Student: The target is D-alanyl-D-alanine dipeptidase: MRMYRTLFLVVSALFFLTFQSNDESPLVNIDQFDSTFTYDVRYATDDNFLKQTVYDCVQCLLIPEVAEALVDANNYFCELGYMIKLYDCYRPLSVQKKMWEIYPNPGYVGNPYGSGSIHNRGAAIDMTIVKLDGTPLDMGSDYDFFGKAAHIDHPHNETITANRKQLWSVMKKFGFSPIRTEWWHFNYDAKNYGLKVLDIDFDCE

The starting antibody Fv, with heavy (H:) and light (L:) chains each numbered sequentially, is: VH: EVQLEESGGGLVTPGGSLRLSCAASGYTFDDAIMSWVRQTPEKRLEWVAFITDIVGLTSYPDTVKGRFTISRDDAKNTLYLQMSSLQSEDTAMYYCTRLGLKGYQYWGRGTTLTVSS VL: QAVVTQESALTTSPGETVTLTCRSSTGGGGEKMIANWVQEKPDHLFTGLIGATNKRFAGVPVRFSGSLIGGKAALTITGAQTEDEAIYFCALLYNELRVFGGGTKLTVL

This is the structural model for those sequences.
């Protein structure tokens, strides 16, 4: 009688631990939200600055709070007649290491053996906005152009300046900030400290 | 409770000008897109202007572009529509609307503009 | 010019499911359009129901839902109530145009 009760408690504990582990994923896929995004995830192709495919499929994974803020931003852009085009979201640490092996230059790839990237924490997005028919806005450089024309403080003509101001102003409203060197890169504010570097694989099935 | 109240409607002769106001009360619109929508005598709804809570973004359909100007004073919780060169086709009930993150959420009770000789 | 078409009138009974539709004459190429649904009750009382095609505004009863069906926007009322008797307008956003439909008069019983 005593041994039977002990065995029952151990089985119950193992069941609860398994169930909790499955329900506590730190990342959500943006496609679970009912919002109109478009994708140009070049790291899932060989058309990127590395000239190699480093993702097995296209997914945009984010911390839930970041995903909700991005959905709100996209809904706001949609009221303006635009939608978000996603270039990159969460990047697994193993992919960051692969990128570093291909191109070990801290000006282009964050060192995965140091602090890594906010992308590895599920709190950064590379993106632009497009018209609802998919027509891009001129932002002064392409995605992943690592020259001065990509810097947020580089002077551009009135059209590019207005397009960038619209992009940055809406993203700032929803808690994101661009970085100085990359007009397309946004970090989610105030939550970056204490975020864990993650190495969760994409679910490509 | 969000409340929107339009005012400034009336009778105007063709070619005239008029300014509509929309006063907000409750927890309203300093972080929202605001718009003017009109309902014609034929009961059709037509968008006539919108203005964002982000600096400098306004939009108008071609039917009113150049004649109507939308503006906002967030310190007073007030939306404006300055109308000029009014024509008989502008006769309508004019509604102030607050767009939430997703569209036309809150509406006022409207103010009537009649353009007639 | 873009024309947005709705049924002029529909009749239902309390407890029934009814679907109102909304389509553009020029088409928003399948799923590239965004829809809003607005209810008008007597004395010009306008209330937003659905934005971003399928998102209920806060305080809107769960019996109201929005969707895209076969290139049309749809408002579905699951279990209609007598207080749902109203005129329902859709608004379609595509290519920076905001175009309202002519409205559907819904009669309940």
């Amino acid at each position: 009688m005593r041994m039977y009760r002990t065995l029952f408690l151990v089985v119950s504990a193992l069941f609860f631990l398994t169930f909790q582990s499955n329900d506590e994923s730190p990342l959500v896929n943006i496609d679970q939200f009912d919002s109109t995004f478009t994708y140009d995830v070049r790291y899932a192709t060989d058309d990127n600055f590395l000239k190699q495919t480093v993702y097995d499929c296209v997914q945009c994974l984010l911390i839930p709070e970041v995903a909700e803020a991005l959905v709100d931003a996209n809904n706001y852009f949609c009221e303006l007649g635009y939608m978000i085009k996603l270039y990159d979201c969460y990047r697994p640490l193993s992919v960051q290491k692969k990128m570093w092996e291909i191109y070990p230059n801290p000006g282009y790839v964050g060192n995965p053996y140091g602090s890594g990237s906010i992308h590895n924490r599920g709190a950064a997005i590379d993106m632009t906005i497009v018209k609802l028919d998919g027509t891009p806005l001129d932002m002064g450089s392409d995605y992943d152009f690592f020259g001065k024309a990509a810097h947020i403080d580089h002077p551009h003509n009135e059209t590019i300046t207005a397009n960038r101001k619209q992009l940055w102003s809406v993203m700032k409203k929803f808690g994101f900030s661009p970085i100085r060197t990359e007009w397309w890169h946004f970090n989610y504010d105030a939550k970056n400290y204490g975020l864990k570097v993650l190495d969760i694989d994409f679910d490509c099935e | 409770e969000v409340q929107l109240e339009e005012s400034g409607g009336g009778l105007v002769t063709p070619g005239g000008s008029l300014r509509l106001s929309c006063a907000a009360s409750g927890y309203t619109f300093d972080d929202a897109i605001m718009s003017w929508v009109r309902q014609t005598p034929e009961k059709r709804l037509e968008w006539v202007a919108f203005i964002t809570d982000i600096v400098g973004l306004t939009s108008y359909p071609d039917t009113v572009k150049g004649r109507f100007t939308i503006s906002r004073d967030d310190a007073k919780n007030t939306l404006y529509l300055q109308m000029s060169s009014l024509q008989s086709e502008d006769t309508a009930m004019y509604y102030c609307t607050r767009l939430g993150l997703k569209g036309y959420q809150y509406w006022g009770r409207g103010t009537t503009l009649t353009v007639s000789s | 010019q873009a024309v947005v078409t709705q049924e002029s009138a529909l009749t239902t009974s309390p407890g029934e499911t009814v679907t109102l539709t909304c389509r553009s004459s020029t088409g928003g190429g399948g799923e590239k359009m965004i829809a809003n649904w607005v209810q008008e009750k007597p004395d010009h009382l306008f209330t937003g129901l659905i934005g971003a095609t399928n998102k209920r505004f806060a305080g809107v009863p769960v019996r109201f839902s929005g969707s895209l069906i076969g290139g049309k926007a749809a408002l579905t009322i699951t279990g209609a109530q007598t207080e749902d008797e109203a005129i329902y307008f859709c608004a379609l956003l595509y290519n920076e145009l905001r175009v309202f439909g002519g409205g559907t008069k819904l009669t309940v019983l």

Tutor: All structures and effects here come from comparing computed predictions, and none is measured.

Student: Is predicted binding gained or reduced with N to H at position L:54?

Tutor: Neither; it's about unchanged. L:N54 hydrogen-bonds to target D34. Histidine keeps that bond and also rests against D34, to no evident benefit.

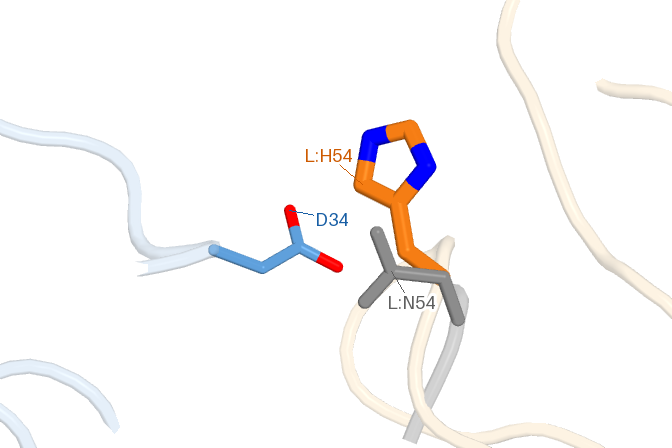
N to H at L:54 beside target D34, with the old side chain gray, the new one orange and target residues blue. These views use one predicted model apiece and draw its polar contacts as dashes; a bond that most other predictions lack is treated as absent in the text.

Student: What is the expected outcome of N to S at the same position?

Tutor: Probably unchanged binding. Serine also hydrogen-bonds to target D34, suggesting that polar side chains of different sizes can serve here. The parent sequence keeps asparagine.

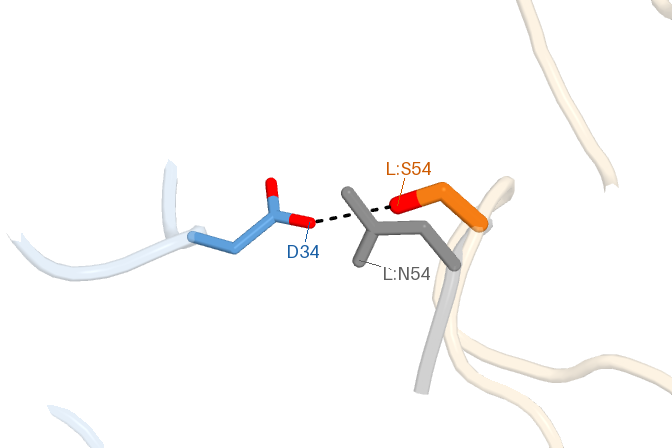
N to S at L:54 beside target D34.

Student: Would I to L at position H:54 tighten or loosen the modelled grip?

Tutor: Neither, likely. Both isomers lie against the target's helical residues Y76, S169 and V170. Elsewhere, L:K32 and L:N95 gain hydrogen bonds to the target backbone while L:N54 loses its bond to D34. We keep isoleucine.

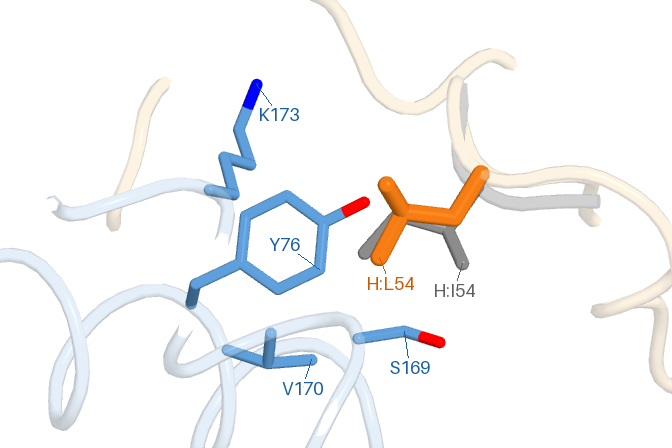
I to L at H:54 near target Y76, S169, V170 and K173.

Student: Is M to I at position L:33, with L to I at position L:93, beneficial, detrimental or neutral?

Tutor: Beneficial, by prediction, and both enter the parent sequence. Neither residue at L:33 steadily contacts the target, and both at L:93 lean on target E79. Elsewhere, H:V55 meets target K165, L:K32 forms a backbone-to-backbone hydrogen bond with target L132, and H:L101 leaves target D72. The β-branched isoleucines may reshape their loops, but neither can take the credit alone.

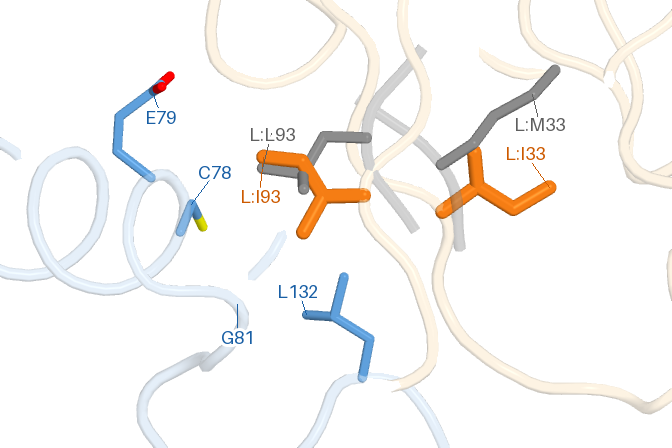
L to I at L:93 and M to I at L:33, with target C78, E79, G81 and L132.

Student: Is the variant with L to F at position H:99 and R to E at position L:98 worse at binding than the parent sequence?

Tutor: Yes, it's predicted to be far worse. L:R98 hydrogen-bonds to the backbone of target E79, whereas glutamate makes no lasting contact. H:F99 only grazes E79, which leucine sat against, and the whole pose shifts. Placing a negative charge near E79 is a plausible cause, though the bulkier ring may contribute.

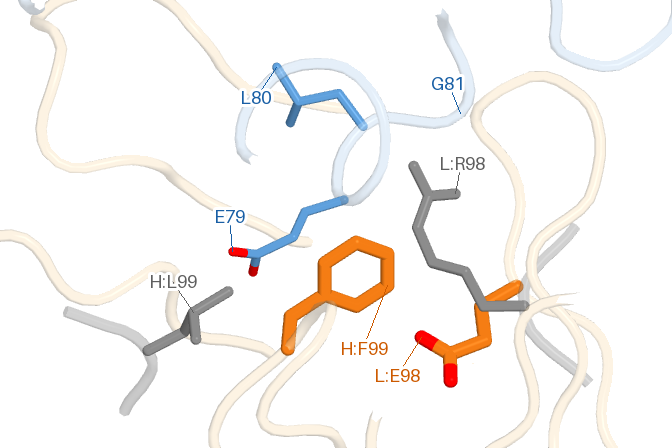
R to E at L:98 and L to F at H:99, with target E79, L80 and G81.

Student: Is predicted binding gained or reduced with I to N at position H:33, T to L at position H:52 and E to W at position L:96?

Tutor: Reduced, despite new contacts. L:E96 only skirted target Y82 and K131, while tryptophan lies against Y82 and Q166 and hydrogen-bonds to Q166 and the L80 backbone. H:L52 settles against target Y76, which threonine hardly reached. However, H:N33 largely gives up isoleucine's contact with Y76. Losing that nonpolar surface may outweigh the gains, but this step can't separate the causes.

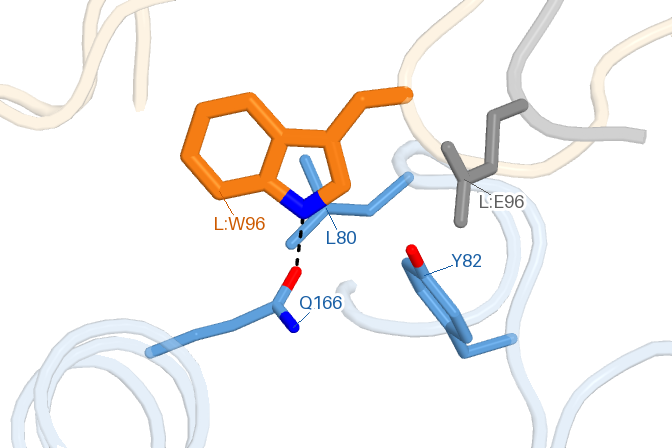
E to W at L:96 near target L80, Y82 and Q166, with the old binder overlaid on the new pose.

Student: What is the expected outcome of I to V at position H:54?

Tutor: Probably improved binding, so valine joins the parent sequence. It is one carbon smaller, yet touches the same target residues: Y76, S169, V170 and K173. The contacts don't explain the gain.

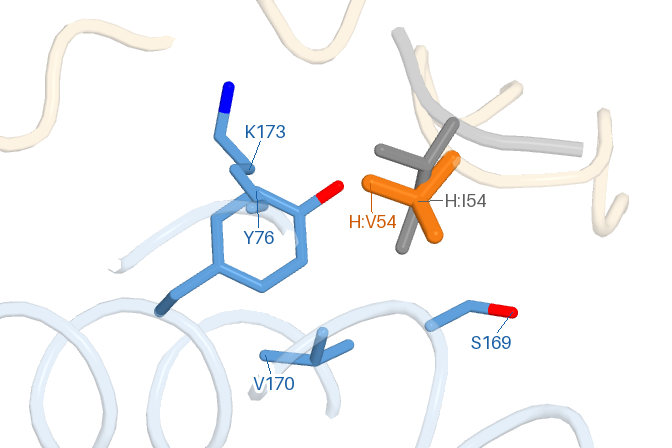
I to V at H:54 near target Y76, S169, V170 and K173.

Student: Would I to F at position H:33, V to D at position H:55 and E to S at position L:31 tighten or loosen the modelled grip?

Tutor: Tighten it, and all three carry forward. At H:33, the contact moves from target Y76 to E79. H:D55 stays against target K165, whose charge should suit it, although no salt bridge appears. L:S31 remains beside target D133 and lets go of L132, which L:K32 picks up. Removing an acid next to D133 may ease repulsion, but the gain belongs to the set.

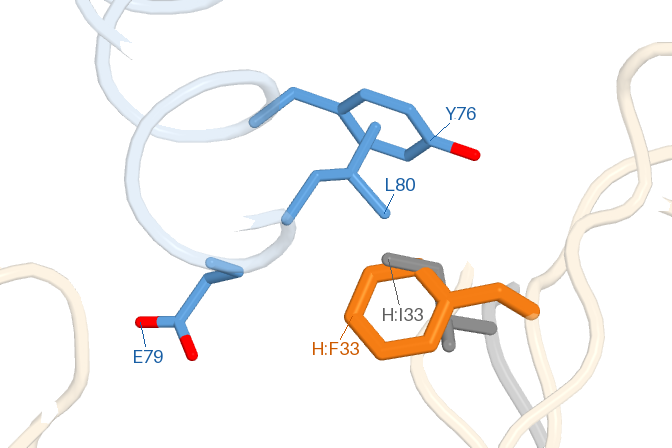
I to F at H:33 near target Y76, E79 and L80.

Student: How would you label K to R at position H:102 with S to Q at position L:31: beneficial, detrimental or neutral?

Tutor: Strongly detrimental, in the prediction. H:K102 has no stable target contact, and arginine merely brushes N75 and E79. L:Q31 reaches target L132 as well as D133. Despite some gains elsewhere, L:N36 loses its hydrogen bond to target E79, L:I34 leaves T36 and L:A52 leaves N75. The larger side chains may unseat the light chain.

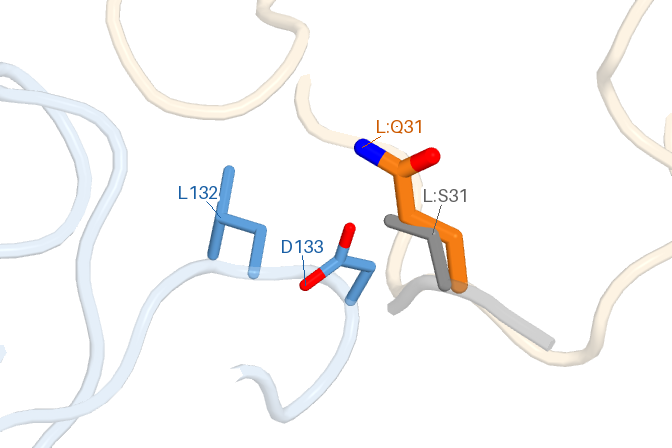
S to Q at L:31 beside target L132 and D133.

Student: Is the variant with D to S at position H:53, I to L at position L:34 and G to I at position L:51 worse than the parent sequence?

Tutor: Yes, its expected binding is far worse. H:D53 hydrogen-bonds to target Y76 and forms a salt bridge with K173; short, uncharged serine does neither. L:L34 keeps isoleucine's contacts with target T36, C78 and L132. In the framework, L:I51 presses against target N75 and E79, where glycine left room, and neighboring L:A52 loses its backbone hydrogen bond to E79. Both the lost charge pair and crowding are plausible causes.

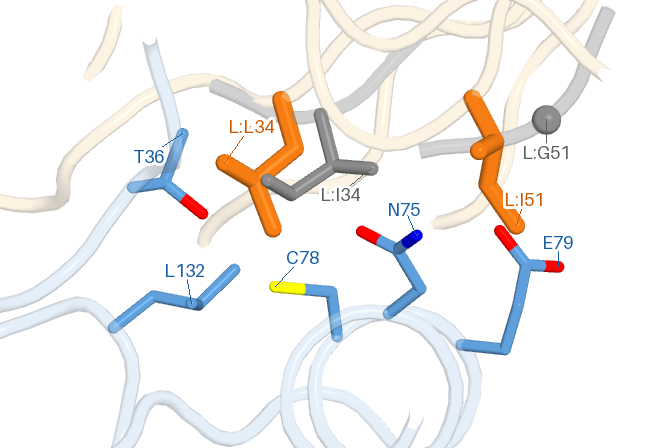
I to L at L:34 and G to I at L:51, with target T36, N75, C78, E79 and L132.

Student: Is predicted binding gained or reduced with G to I at position L:30 and N to W at position L:54?

Tutor: Reduced. L:N54 hydrogen-bonds to the side chain and backbone of target D34, whereas tryptophan just rests against D34 and S35. L:I30 loses glycine's faint contact with target L132 and D133, and nearby L:K32 loses its backbone bond to L132. The small polar residues tried at L:54 may suit it better, or the L:30 loop may need glycine's flexibility.

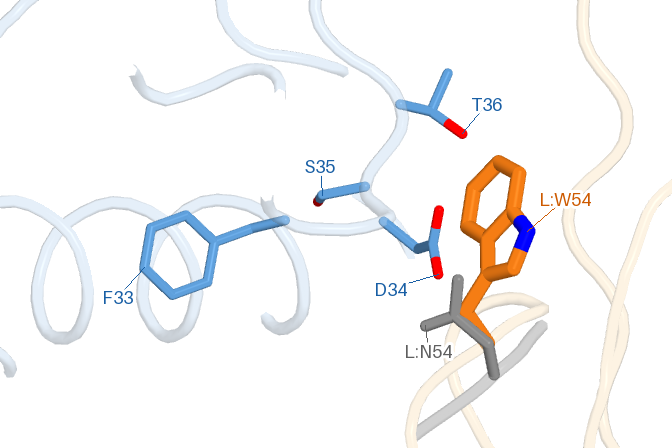
N to W at L:54 near target F33, D34, S35 and T36.

Student: What is the expected outcome of L to I at position H:101 with I to V at position L:34?

Tutor: Probably unchanged binding, so neither is kept. H:101 trades target K173 and F174 for N75 and Y76. The shorter L:V34 loses target T36 but holds C78 and L132. Both sites seem to tolerate a similar nonpolar residue.

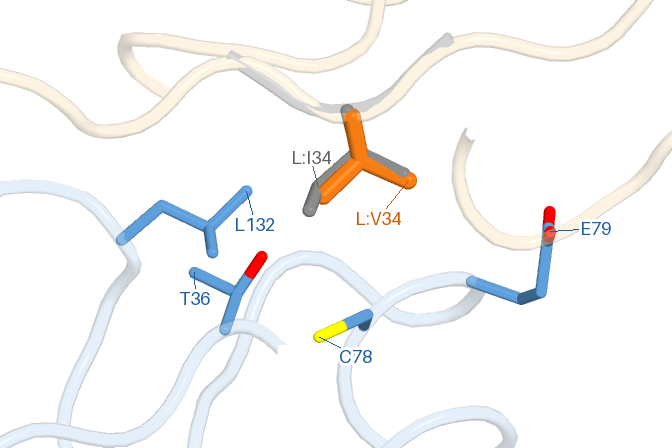
I to V at L:34 near target T36, C78, E79 and L132.

Student: Would V to I at position H:54, again with I to V at position L:34, tighten or loosen the modelled grip?

Tutor: Neither, likely, and the parent sequence stands. H:54 touches target S169 and V170 either way, and L:V34 again gives up only T36. Restoring isoleucine costs nothing evident in this combination, so valine's earlier advantage may depend on its surroundings.

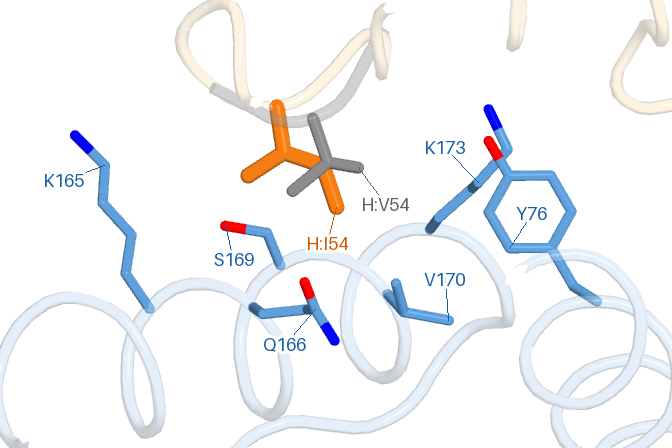
V to I at H:54 near target Y76, K165, Q166, S169, V170 and K173.

Student: Choose one label for F to R at position H:33 with S to F at position L:31: beneficial, detrimental or neutral.

Tutor: Detrimental, by a large predicted margin. H:R33 swaps the ring's contact with target E79 for Y76, hydrogen-bonding to its backbone. L:F31 stays against target D133, but puts a bulky nonpolar ring beside an acid. As in the step with glutamine there, L:I34 leaves target T36 and L:A52 leaves N75. That hints that size matters at L:31, though both variants carry another substitution.

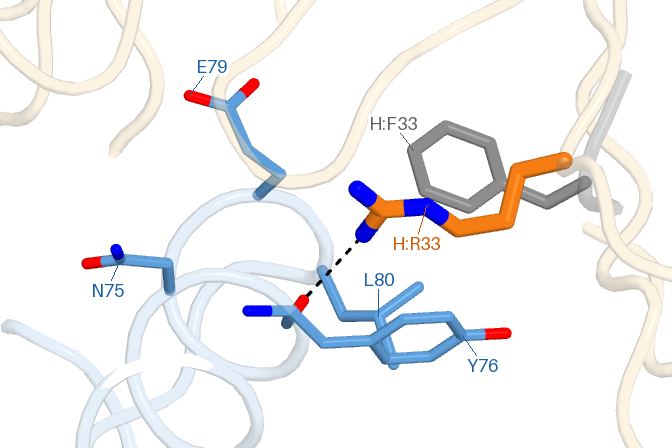
F to R at H:33 near target N75, Y76, E79 and L80.

Student: Is the variant with L to H at position H:99 worse than the parent sequence?

Tutor: No, their predicted binding is comparable. Both residues only graze target E79. H:L101 gains contact with target Y76 and H:K102 gains a salt bridge with D72, with no net benefit, so leucine stays.

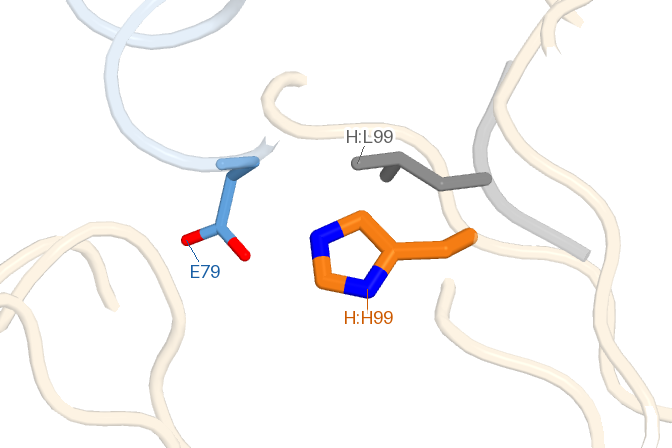
L to H at H:99 beside target E79.

Student: Which design is best overall?

Tutor: The one carrying H:F33, H:V54, H:D55, L:S31, L:I33 and L:I93. It is predicted to bind far better than the start, with a confidently modelled interface: VH: EVQLEESGGGLVTPGGSLRLSCAASGYTFDDAFMSWVRQTPEKRLEWVAFITDVDGLTSYPDTVKGRFTISRDDAKNTLYLQMSSLQSEDTAMYYCTRLGLKGYQYWGRGTTLTVSS VL: QAVVTQESALTTSPGETVTLTCRSSTGGGGSKIIANWVQEKPDHLFTGLIGATNKRFAGVPVRFSGSLIGGKAALTITGAQTEDEAIYFCALIYNELRVFGGGTKLTVL

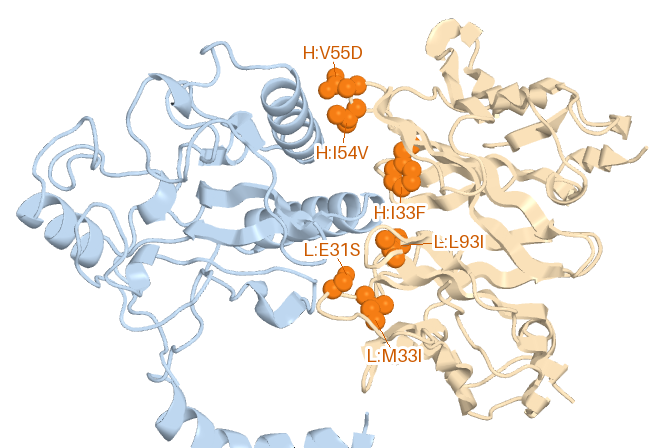
The final complex, with the target pale blue, the binder pale orange and side chains that differ from the start as orange spheres.

Student: What does this target want from a binder?

Tutor: The predictions favor surrounding target E79 with hydrogen bonds from L:N36, L:R98 and the L:A52 backbone, and with nonpolar contact from H:F33 and L:I93. They favor an acid at H:53 for target Y76 and K173, and a modest polar side chain at L:54 for target D34. Medium-sized aliphatic residues suit H:54 against target S169 and V170, H:101 against K173 and F174, and L:34 against C78 and L132. Small L:S31 sits by target D133, while L:K32 holds the L132 backbone.

They disfavor an acid at L:98, losing the acid at H:53, asparagine or arginine at H:33, and bulk at L:30, L:31, L:51 or L:54. Each of these was tried alongside other substitutions, so the blame is inferred. Extra contacts alone do not reliably improve predicted binding, especially when existing ones are lost.